User: What surface of this rubredoxin from Dyella does the antibody Fv cover?

Target: MTPACADGVLCTCCGRLYEASKGCPSIGIPAGTPWEDIPMNWRCPDCGAGRSSFESVEVIYQKAYCVLAEF

Starting design: VH: QVHLVQSGSELKKPGASVKVSCKASGYLSEDSTMKWVRQAPGQGLEWMGWIFIKFAIPAYAQGFTGRFVFSLDTSVDTAFLEISSLKTEDTGIYYCATLVEVEPPGKPGKYEKVEVWGRGTLVTVSS VL: QSVLTQPPSASGTPGQSVNISCSGSSSNIGSKPVYWYQQLPGTAPKLLIYRDNERPSGVPDRFSGSKSDTSASLAISGLRSEDEADYYCATTDSSDYSWLFGGGTKLTVL

The two are predicted to dock like this:
């Protein structure tokens, strides 16, 4: 099932989920902060990857669906 | 403290199916993945992909996009790997791994993430 | 085709230091976090290093990681016989969003 209101992004290096509703308060990102407002120098709290390594949940889902549809 | 318990060894013939389970003995971190890794006999580690725990969305590495299915049953904190149309080259050990949160000794309320691995499930495919 | 290259073997004597190299490219080691795993004979892999150079709790500080440009290195100081294992580097690759393990290095402690 495709998530109806997926607003999260996933670290493609370690799989860490960022959700705006939760933020990342331990490193100064309050709950409610949209992904587009995250500072460009922010790094994944789990693995240290930069913002460019994150991909939306919807894109990850679509890639999984397209691969399955080819078979 | 927290560990992953994988199902026992499987002996199968080519063309059969197998379903490997991986049960967490503690909390799974919803903001992380369950990873799957294969190791053929005498060979190195090979990423198969992962399943994102909160949404149960699988992502498969190249080469694992057909006969391999990752799934979750979060009511029992268990991940599954199903392999259909088994081939002899599927013989190997299949590991699950995930991040769990632990409270370090002497630091109450300060959680850190630790990566834990299951012991592996040997799947042997032989005619 | 993205590949992480490790020497197939390394050796040292107890008390010495050893470095295990991992060569990649700008699309993986050069821009993505590097992990190191230890696999003792007959056991599951264990994470030794993440974020290029950080140790999980419980990993002794004689294990250290570093990287420069497109290469990473695992240093093991004060070798002990229990360090005899296979060691794998790992990272992701931005060019095709793939996950990579190096081929592994068998460390022998003589």
């Amino acid at each position: 099932m495709t998530p109806a209101c997926a607003d999260g992004v996933l670290c493609t290096c370690c799989g860490r989920l960022y959700e705006a509703s939760k933020g990342c308060p331990s490193i100064g990102i309050p709950a409610g902060t949209p992904w587009e407002d995250i500072p460009m120098n922010w790094r994944c709290p789990d693995c240290g990857a930069g913002r460019s390594s994150f991909e939306s949940v919807e894109v990850i889902y679509q890639k999984a669906y397209c691969v399955l549809a080819e078979f | 403290q927290v560990h992953l318990v994988q199902s026992g060894s499987e002996l199968k013939k080519p063309g059969a199916s197998v379903k490997v389970s991986c049960k967490a003995s503690g909390y799974l971190s919803e903001d992380s993945t369950m990873k799957w890794v294969r190791q053929a006999p005498g060979q190195g580690l090979e990423w198969m992909g992962w399943i994102f725990i909160k949404f149960a969305i699988p992502a498969y590495a190249q080469g694992f996009t057909g006969r391999f299915v990752f799934s979750l049953d979060t009511s029992v904190d268990t991940a599954f790997l199903e392999i259909s149309s088994l081939k002899t080259e599927d013989t190997g050990i299949y590991y699950c791994a995930t991040l769990v949160e632990v409270e370090p000794p002497g630091k109450p309320g300060k959680y850190e993430k630790v990566e834990v691995w299951g012991r592996g499930t040997l799947v042997t495919v032989s005619s | 085709q993205s590949v992480l290259t490790q020497p197939p073997s390394a050796s040292g004597t107890p008390g010495q230091s050893v470095n295990i190299s991992c060569s990649g490219s700008s699309s993986n080691i050069g821009s993505k976090p590097v992990y190191w795993y230890q696999q003792l004979p007959g056991t599951a892999p264990k994470l030794l290093i993440y974020r290029d150079n950080e140790r999980p709790s419980g990993v002794p500080d004689r294990f250290s990681g570093s990287k420069s440009d497109t290469s990473a290195s695992l240093a093991i100081s004060g070798l002990r016989s229990e360090d005899e294992a296979d060691y794998y580097c790992a990272t992701t690759d931005s060019s095709d969003y793939s996950w990579l393990f190096g081929g592994g290095t068998k460390l022998t402690v003589l």

Model: It covers the cysteine-rich loops around C13 and C47, the neighboring strands, and a helical patch around I60. Numbering runs sequentially along each chain; binder residues are marked VH or VL. Every structure and binding outcome here is a prediction, with no measured affinity behind it.

User: What does VH F55→Y/VL K32→R do?

Model: It is predicted to be harmful. VH F55 rests against target L17 and V57, while VL K32 touches C13 and hydrogen-bonds to S53. The variant cannot be placed reliably, so either the added hydroxyl or the bulkier positive group could be responsible.

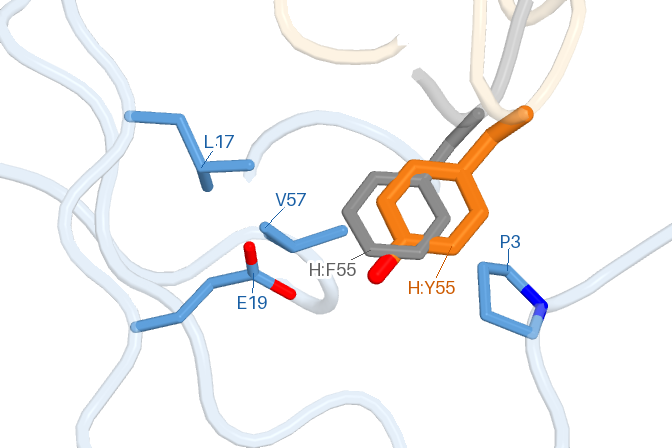
VH F55→Y, overlaid on the earlier pose near P3, L17, E19 and V57, with the old side chain gray, the new orange and target residues blue. Only one of the repeated predictions is pictured each time, with dashes for its possible hydrogen bonds; the text counts only contacts that most of the models share.

User: And VH I57→V?

Model: The variant is less likely to bind, by the model. The isoleucine in CDR-H2 meets target I60 and Y61. Valine's placement is uncertain, but being a carbon shorter, it may fill that hydrophobic patch less well.

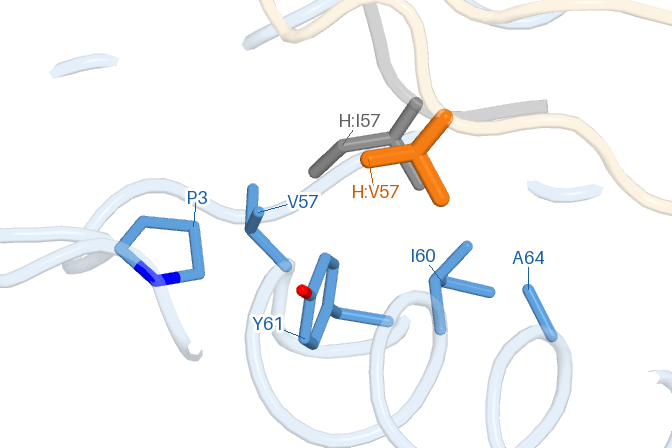
VH I57→V with target P3, V57, I60, Y61 and A64.

User: How about VH W50→S/VH K113→D?

Model: This is predicted to be very harmful. VH W50 covers target T12 through G15, and VH K113 forms a salt bridge with D46. No dependable pose emerges; plausibly, serine leaves a gap and aspartate repels D46.

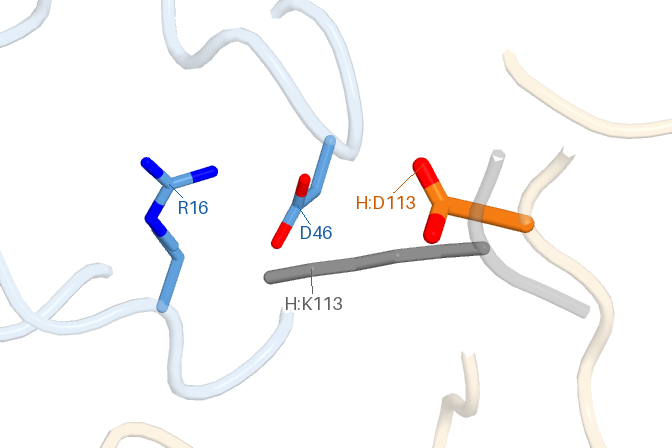
VH K113→D, overlaid on the earlier pose, with target R16 and D46.

User: What about VH W50→I?

Model: It is predicted to be harmful, and the pose is unresolved. Isoleucine stays hydrophobic but, like serine, lacks the broad ring, which suggests the target's T12–G15 loop needs wide coverage.

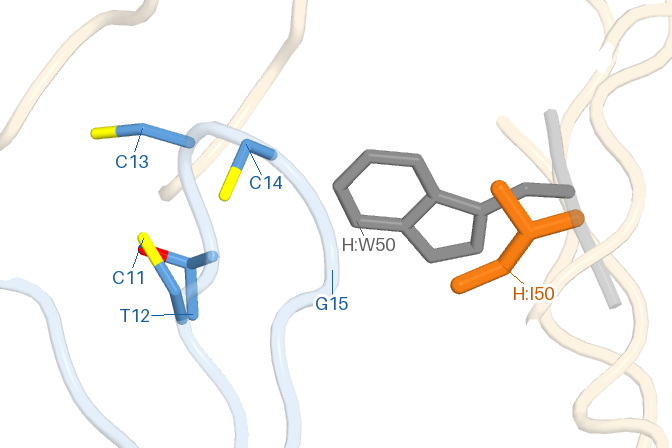
VH W50→I with target C11 through G15.

User: How does VH T33→E/VH F52→Y/VH P108→G fare?

Model: By the model, it is much less likely to bind. VH T33 lies against target G15, VH F52 meets L10, G15 and I60, and VH P108 has no lasting contact. Burying new polar groups or loosening CDR-H3 could be costly, but no trustworthy pose tells these apart.

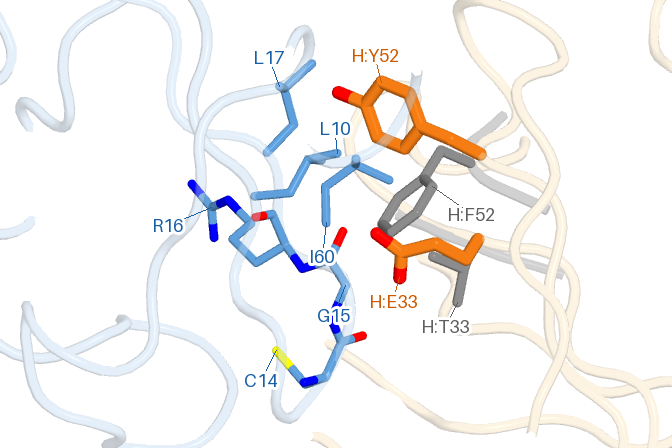
VH F52→Y and VH T33→E, overlaid on the earlier pose, with target L10, C14 through L17, and I60.

User: And VH T33→S/VL Y35→H?

Model: The pair is predicted to be harmless, with no clear gain. Serine only grazes target C14 and G15, whereas histidine settles against C47, which tyrosine merely brushed. VH L99 also reaches D46. These changes may offset each other, and the starting sequence remains the working design.

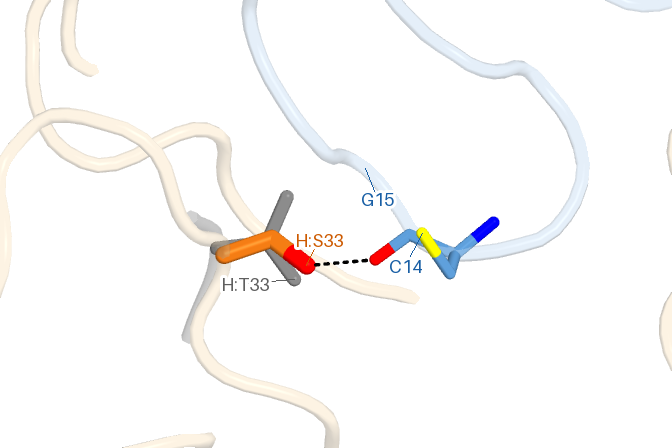
VH T33→S with target C14 and G15.

User: What happens with VL R51→Y?

Model: Binding becomes less likely, by the model. This CDR-L2 arginine hydrogen-bonds to the target's P45 backbone and lies along D46 and C47. Tyrosine has no reliable placement, and probably cannot replace a flexible, positive donor beside an acidic loop.

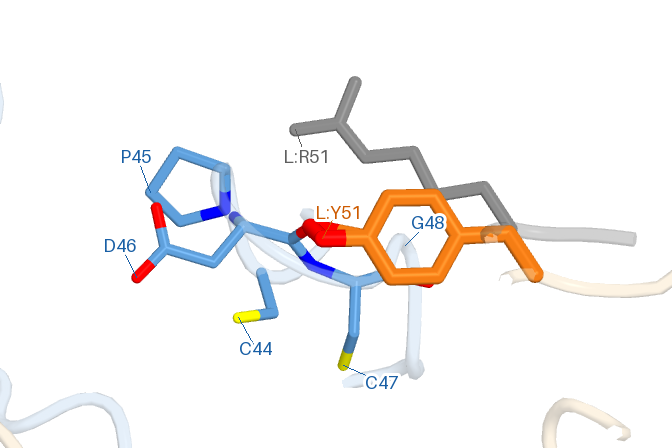
VL R51→Y with target C44 through G48.

User: What of VH D31→A/VH F55→L/VL K32→G?

Model: These swaps are predicted to be harmful together. They remove VH D31's salt bridge to target R16, the ring against L17 and V57, and the side chain bonding to S53. The new arrangement is uncertain, and no swap can be singled out.

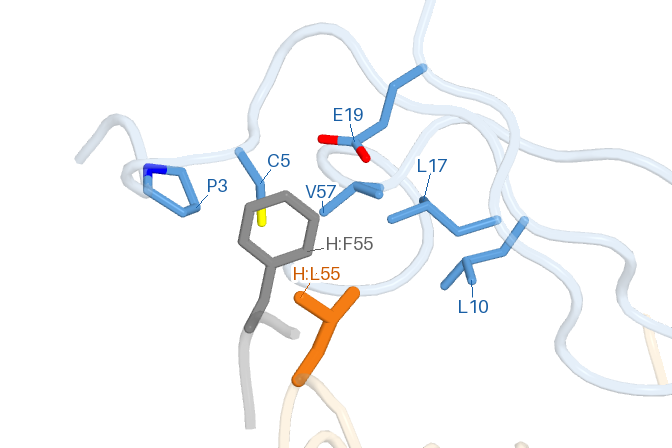
VH F55→L with target P3, C5, L10, L17, E19 and V57.

User: And VH F55→A/VL Y50→L/VL T92→Y?

Model: The model makes this variant less likely to bind. Alanine gives up the ring at target L17 and V57, framework VL Y50 only skims D46, and tyrosine might crowd C13 where VL T92 sits. Without a settled pose, these remain possibilities.

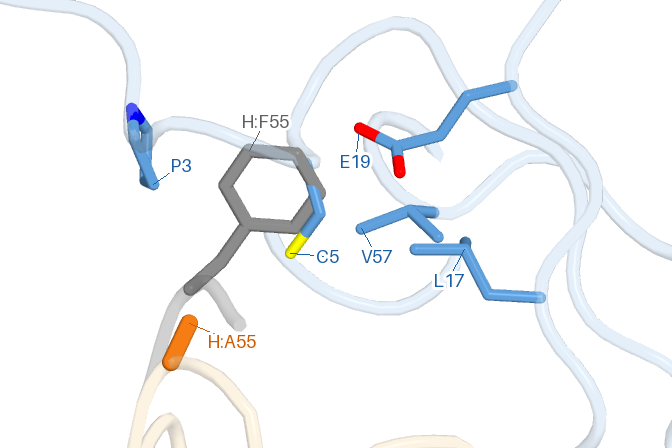
VH F55→A with target P3, C5, L17, E19 and V57.

User: How about VH I57→Y/VL R51→F/VL T92→H?

Model: This set is predicted to be harmful. Rings replace the residues meeting target I60 and Y61, the P45–C47 loop, and C13. The complex is poorly defined, though phenylalanine cannot make the arginine's hydrogen bond.

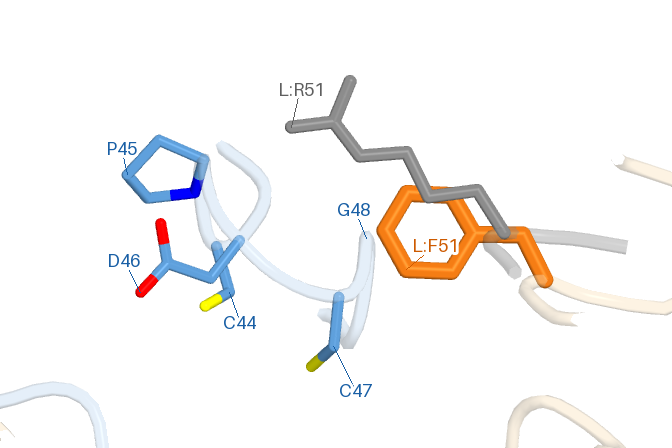
VL R51→F with target C44 through G48.

User: What does VL P33→N do?

Model: It leaves the Fv less likely to bind, by the model. The proline nestles against target C13, C47 and A49, bridging the cysteine loops. Asparagine yields no convincing pose, perhaps because it is polar and lets CDR-L1 flex.

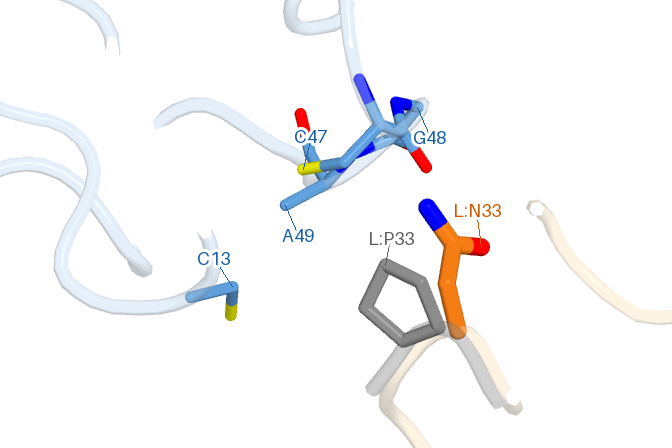
VL P33→N, overlaid on the earlier pose, with target C13 and C47 through A49.

User: And VH T33→L?

Model: It is predicted to be helpful. Leucine covers target C14 as well as G15, probably offering nonpolar surface that threonine, serine and glutamate lack. VH S32 and VH K35 gain hydrogen bonds to the G15 and C13 backbones, and VH W50 trades C13 for L10. VH D31 loses its R16 salt bridge and L17 backbone bond, yet this becomes the working design.

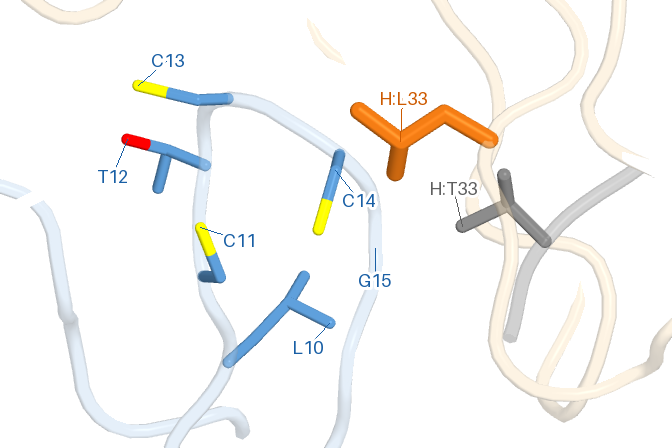
VH T33→L with target L10 through G15.

User: What about VH F55→G/VH P58→S/VL R51→Y?

Model: The combination is predicted to be severely harmful. In the working design, VH F55 meets target C5 and V57, VH P58 meets A64 and Y65, and VL R51 bonds to the P45 and D46 backbone. The variant has no credible placement, possibly because it weakens several separate footholds.

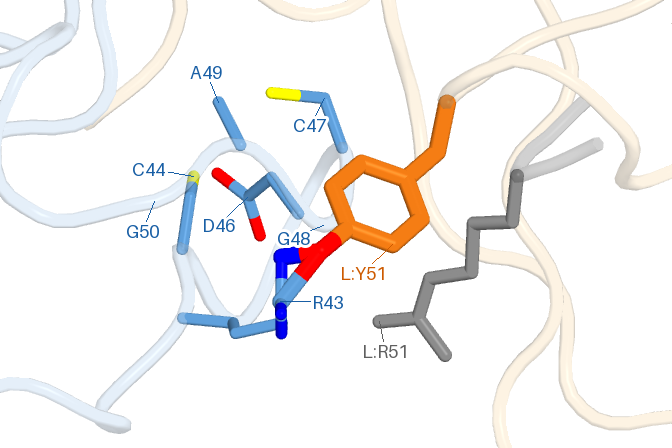
VL R51→Y with target R43, C44 and D46 through G50.

User: How does VH S32→N/VL K32→N fare?

Model: It is more likely to bind, by the model, and becomes the working design. VH N32 keeps the backbone bond to target G15. VL N32 retains lysine's bond to S53 but drops S52, which VL S94 picks up, while VL Y97 leaves K63. A compact amide may suit these serines, but the contacts don't clearly explain the gain.

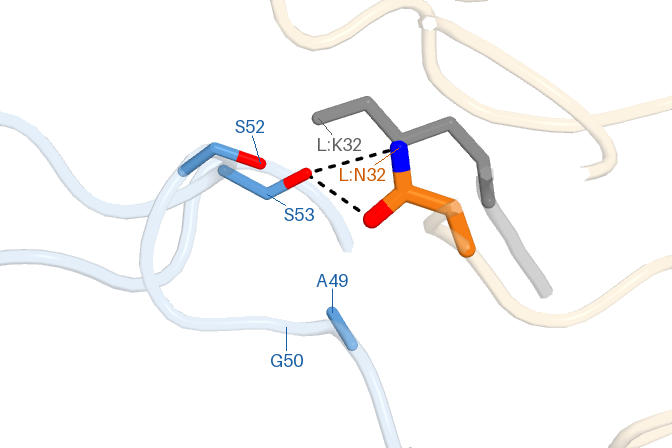
VL K32→N with target A49, G50, S52 and S53.

User: And VH K113→E/VL N32→H/VL Y97→M?

Model: Binding is far less likely, by the model. The swaps alter the salt bridge to target D46, the hydrogen bond to S53, and the ring against T12 and E55. The pose is unresolved, but glutamate, like aspartate earlier, could repel D46.

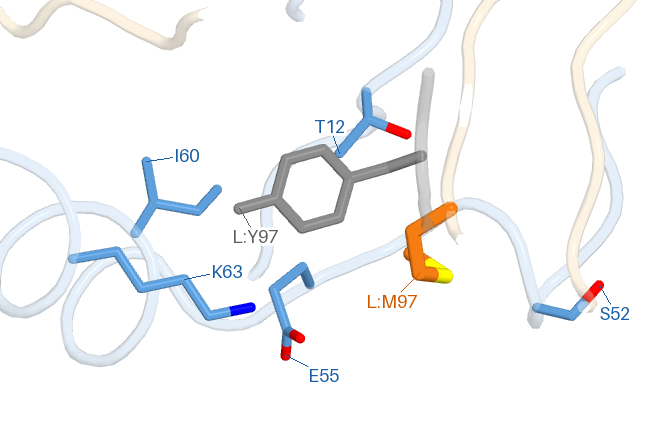
VL Y97→M, overlaid on the earlier pose, with target T12, S52, E55, I60 and K63.

User: What happens with VH F52→G/VL Y97→R?

Model: This is predicted to be highly harmful. It removes the rings against target L10 and against T12 and E55. Arginine might pair with E55, but no reliable pose supports that, and glycine may leave a cavity.

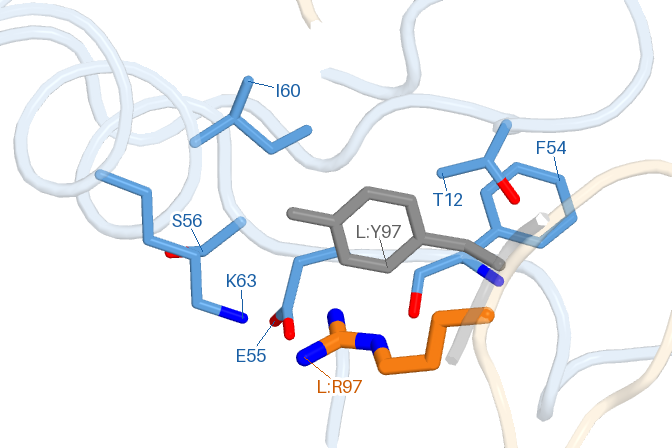
VL Y97→R, overlaid on the earlier pose, with target T12, F54 through S56, I60 and K63.

User: How about VH S29→L/VL T92→L/VL Y97→H?

Model: These are predicted to be helpful and enter the working design. In CDR-L3, leucine extends threonine's target C13 contact to T12 and S53. Histidine keeps T12 and E55, adds S53, and hydrogen-bonds to the S52 backbone. VL N32 gains a bond to the G50 backbone, while VH position 29 still has no steady contact. A closer CDR-L3 fit is plausible, though no swap is isolated.

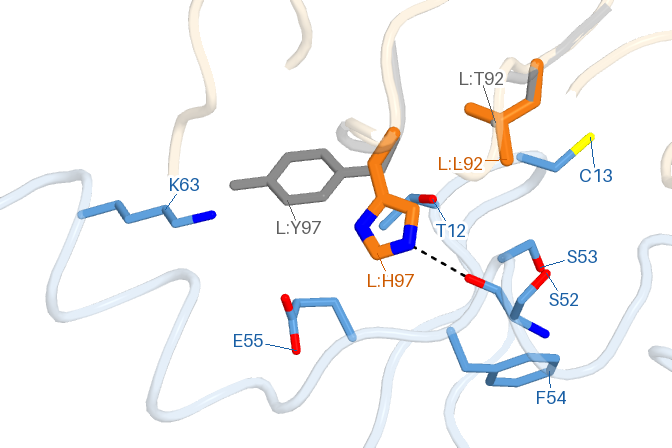
VL Y97→H and VL T92→L with target T12, C13, S52 through E55, and K63.

User: Which design comes out best?

Model: The one carrying VH S29→L/VH S32→N/VH T33→L/VL K32→N/VL T92→L/VL Y97→H. By the model, it is far more likely to bind than the start, and its interface is confidently predicted.

Final design: VH: QVHLVQSGSELKKPGASVKVSCKASGYLLEDNLMKWVRQAPGQGLEWMGWIFIKFAIPAYAQGFTGRFVFSLDTSVDTAFLEISSLKTEDTGIYYCATLVEVEPPGKPGKYEKVEVWGRGTLVTVSS VL: QSVLTQPPSASGTPGQSVNISCSGSSSNIGSNPVYWYQQLPGTAPKLLIYRDNERPSGVPDRFSGSKSDTSASLAISGLRSEDEADYYCATLDSSDHSWLFGGGTKLTVL

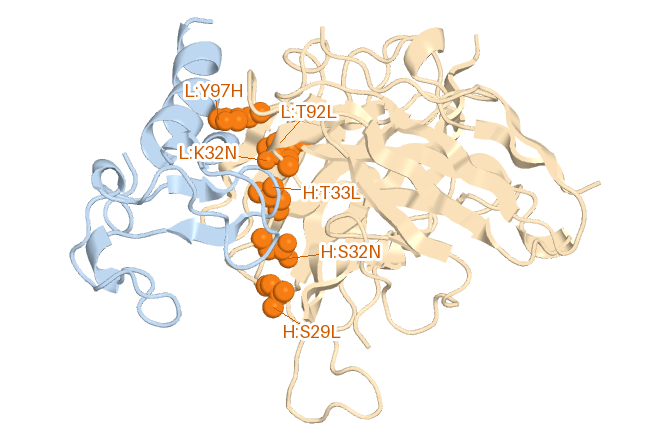
The whole final complex, with the target pale blue, the binder pale orange and side chains that differ from the start as orange spheres.

User: What does this target want from a binder?

Model: The predictions favor nonpolar cover over the cysteine loops, from VH L33, VL P33 and, with less certainty, VL L92. Around target L10, V57 and I60, they favor the rings of VH W50, VH F52 and VH F55, alongside VH I57. The D46 loop suits positive side chains, VL R51 and VH K113, while the G50–S53 stretch accommodates neutral hydrogen-bonding groups, VL N32 and VL H97.

Single swaps argue against shrinking VH W50 or VH I57, making VL P33 polar, or putting a ring at VL 51. Evidence from combined swaps is weaker, but discourages acids at VH 113 or VH 33, replacing VH F52 or VH F55, and rings at VL 92.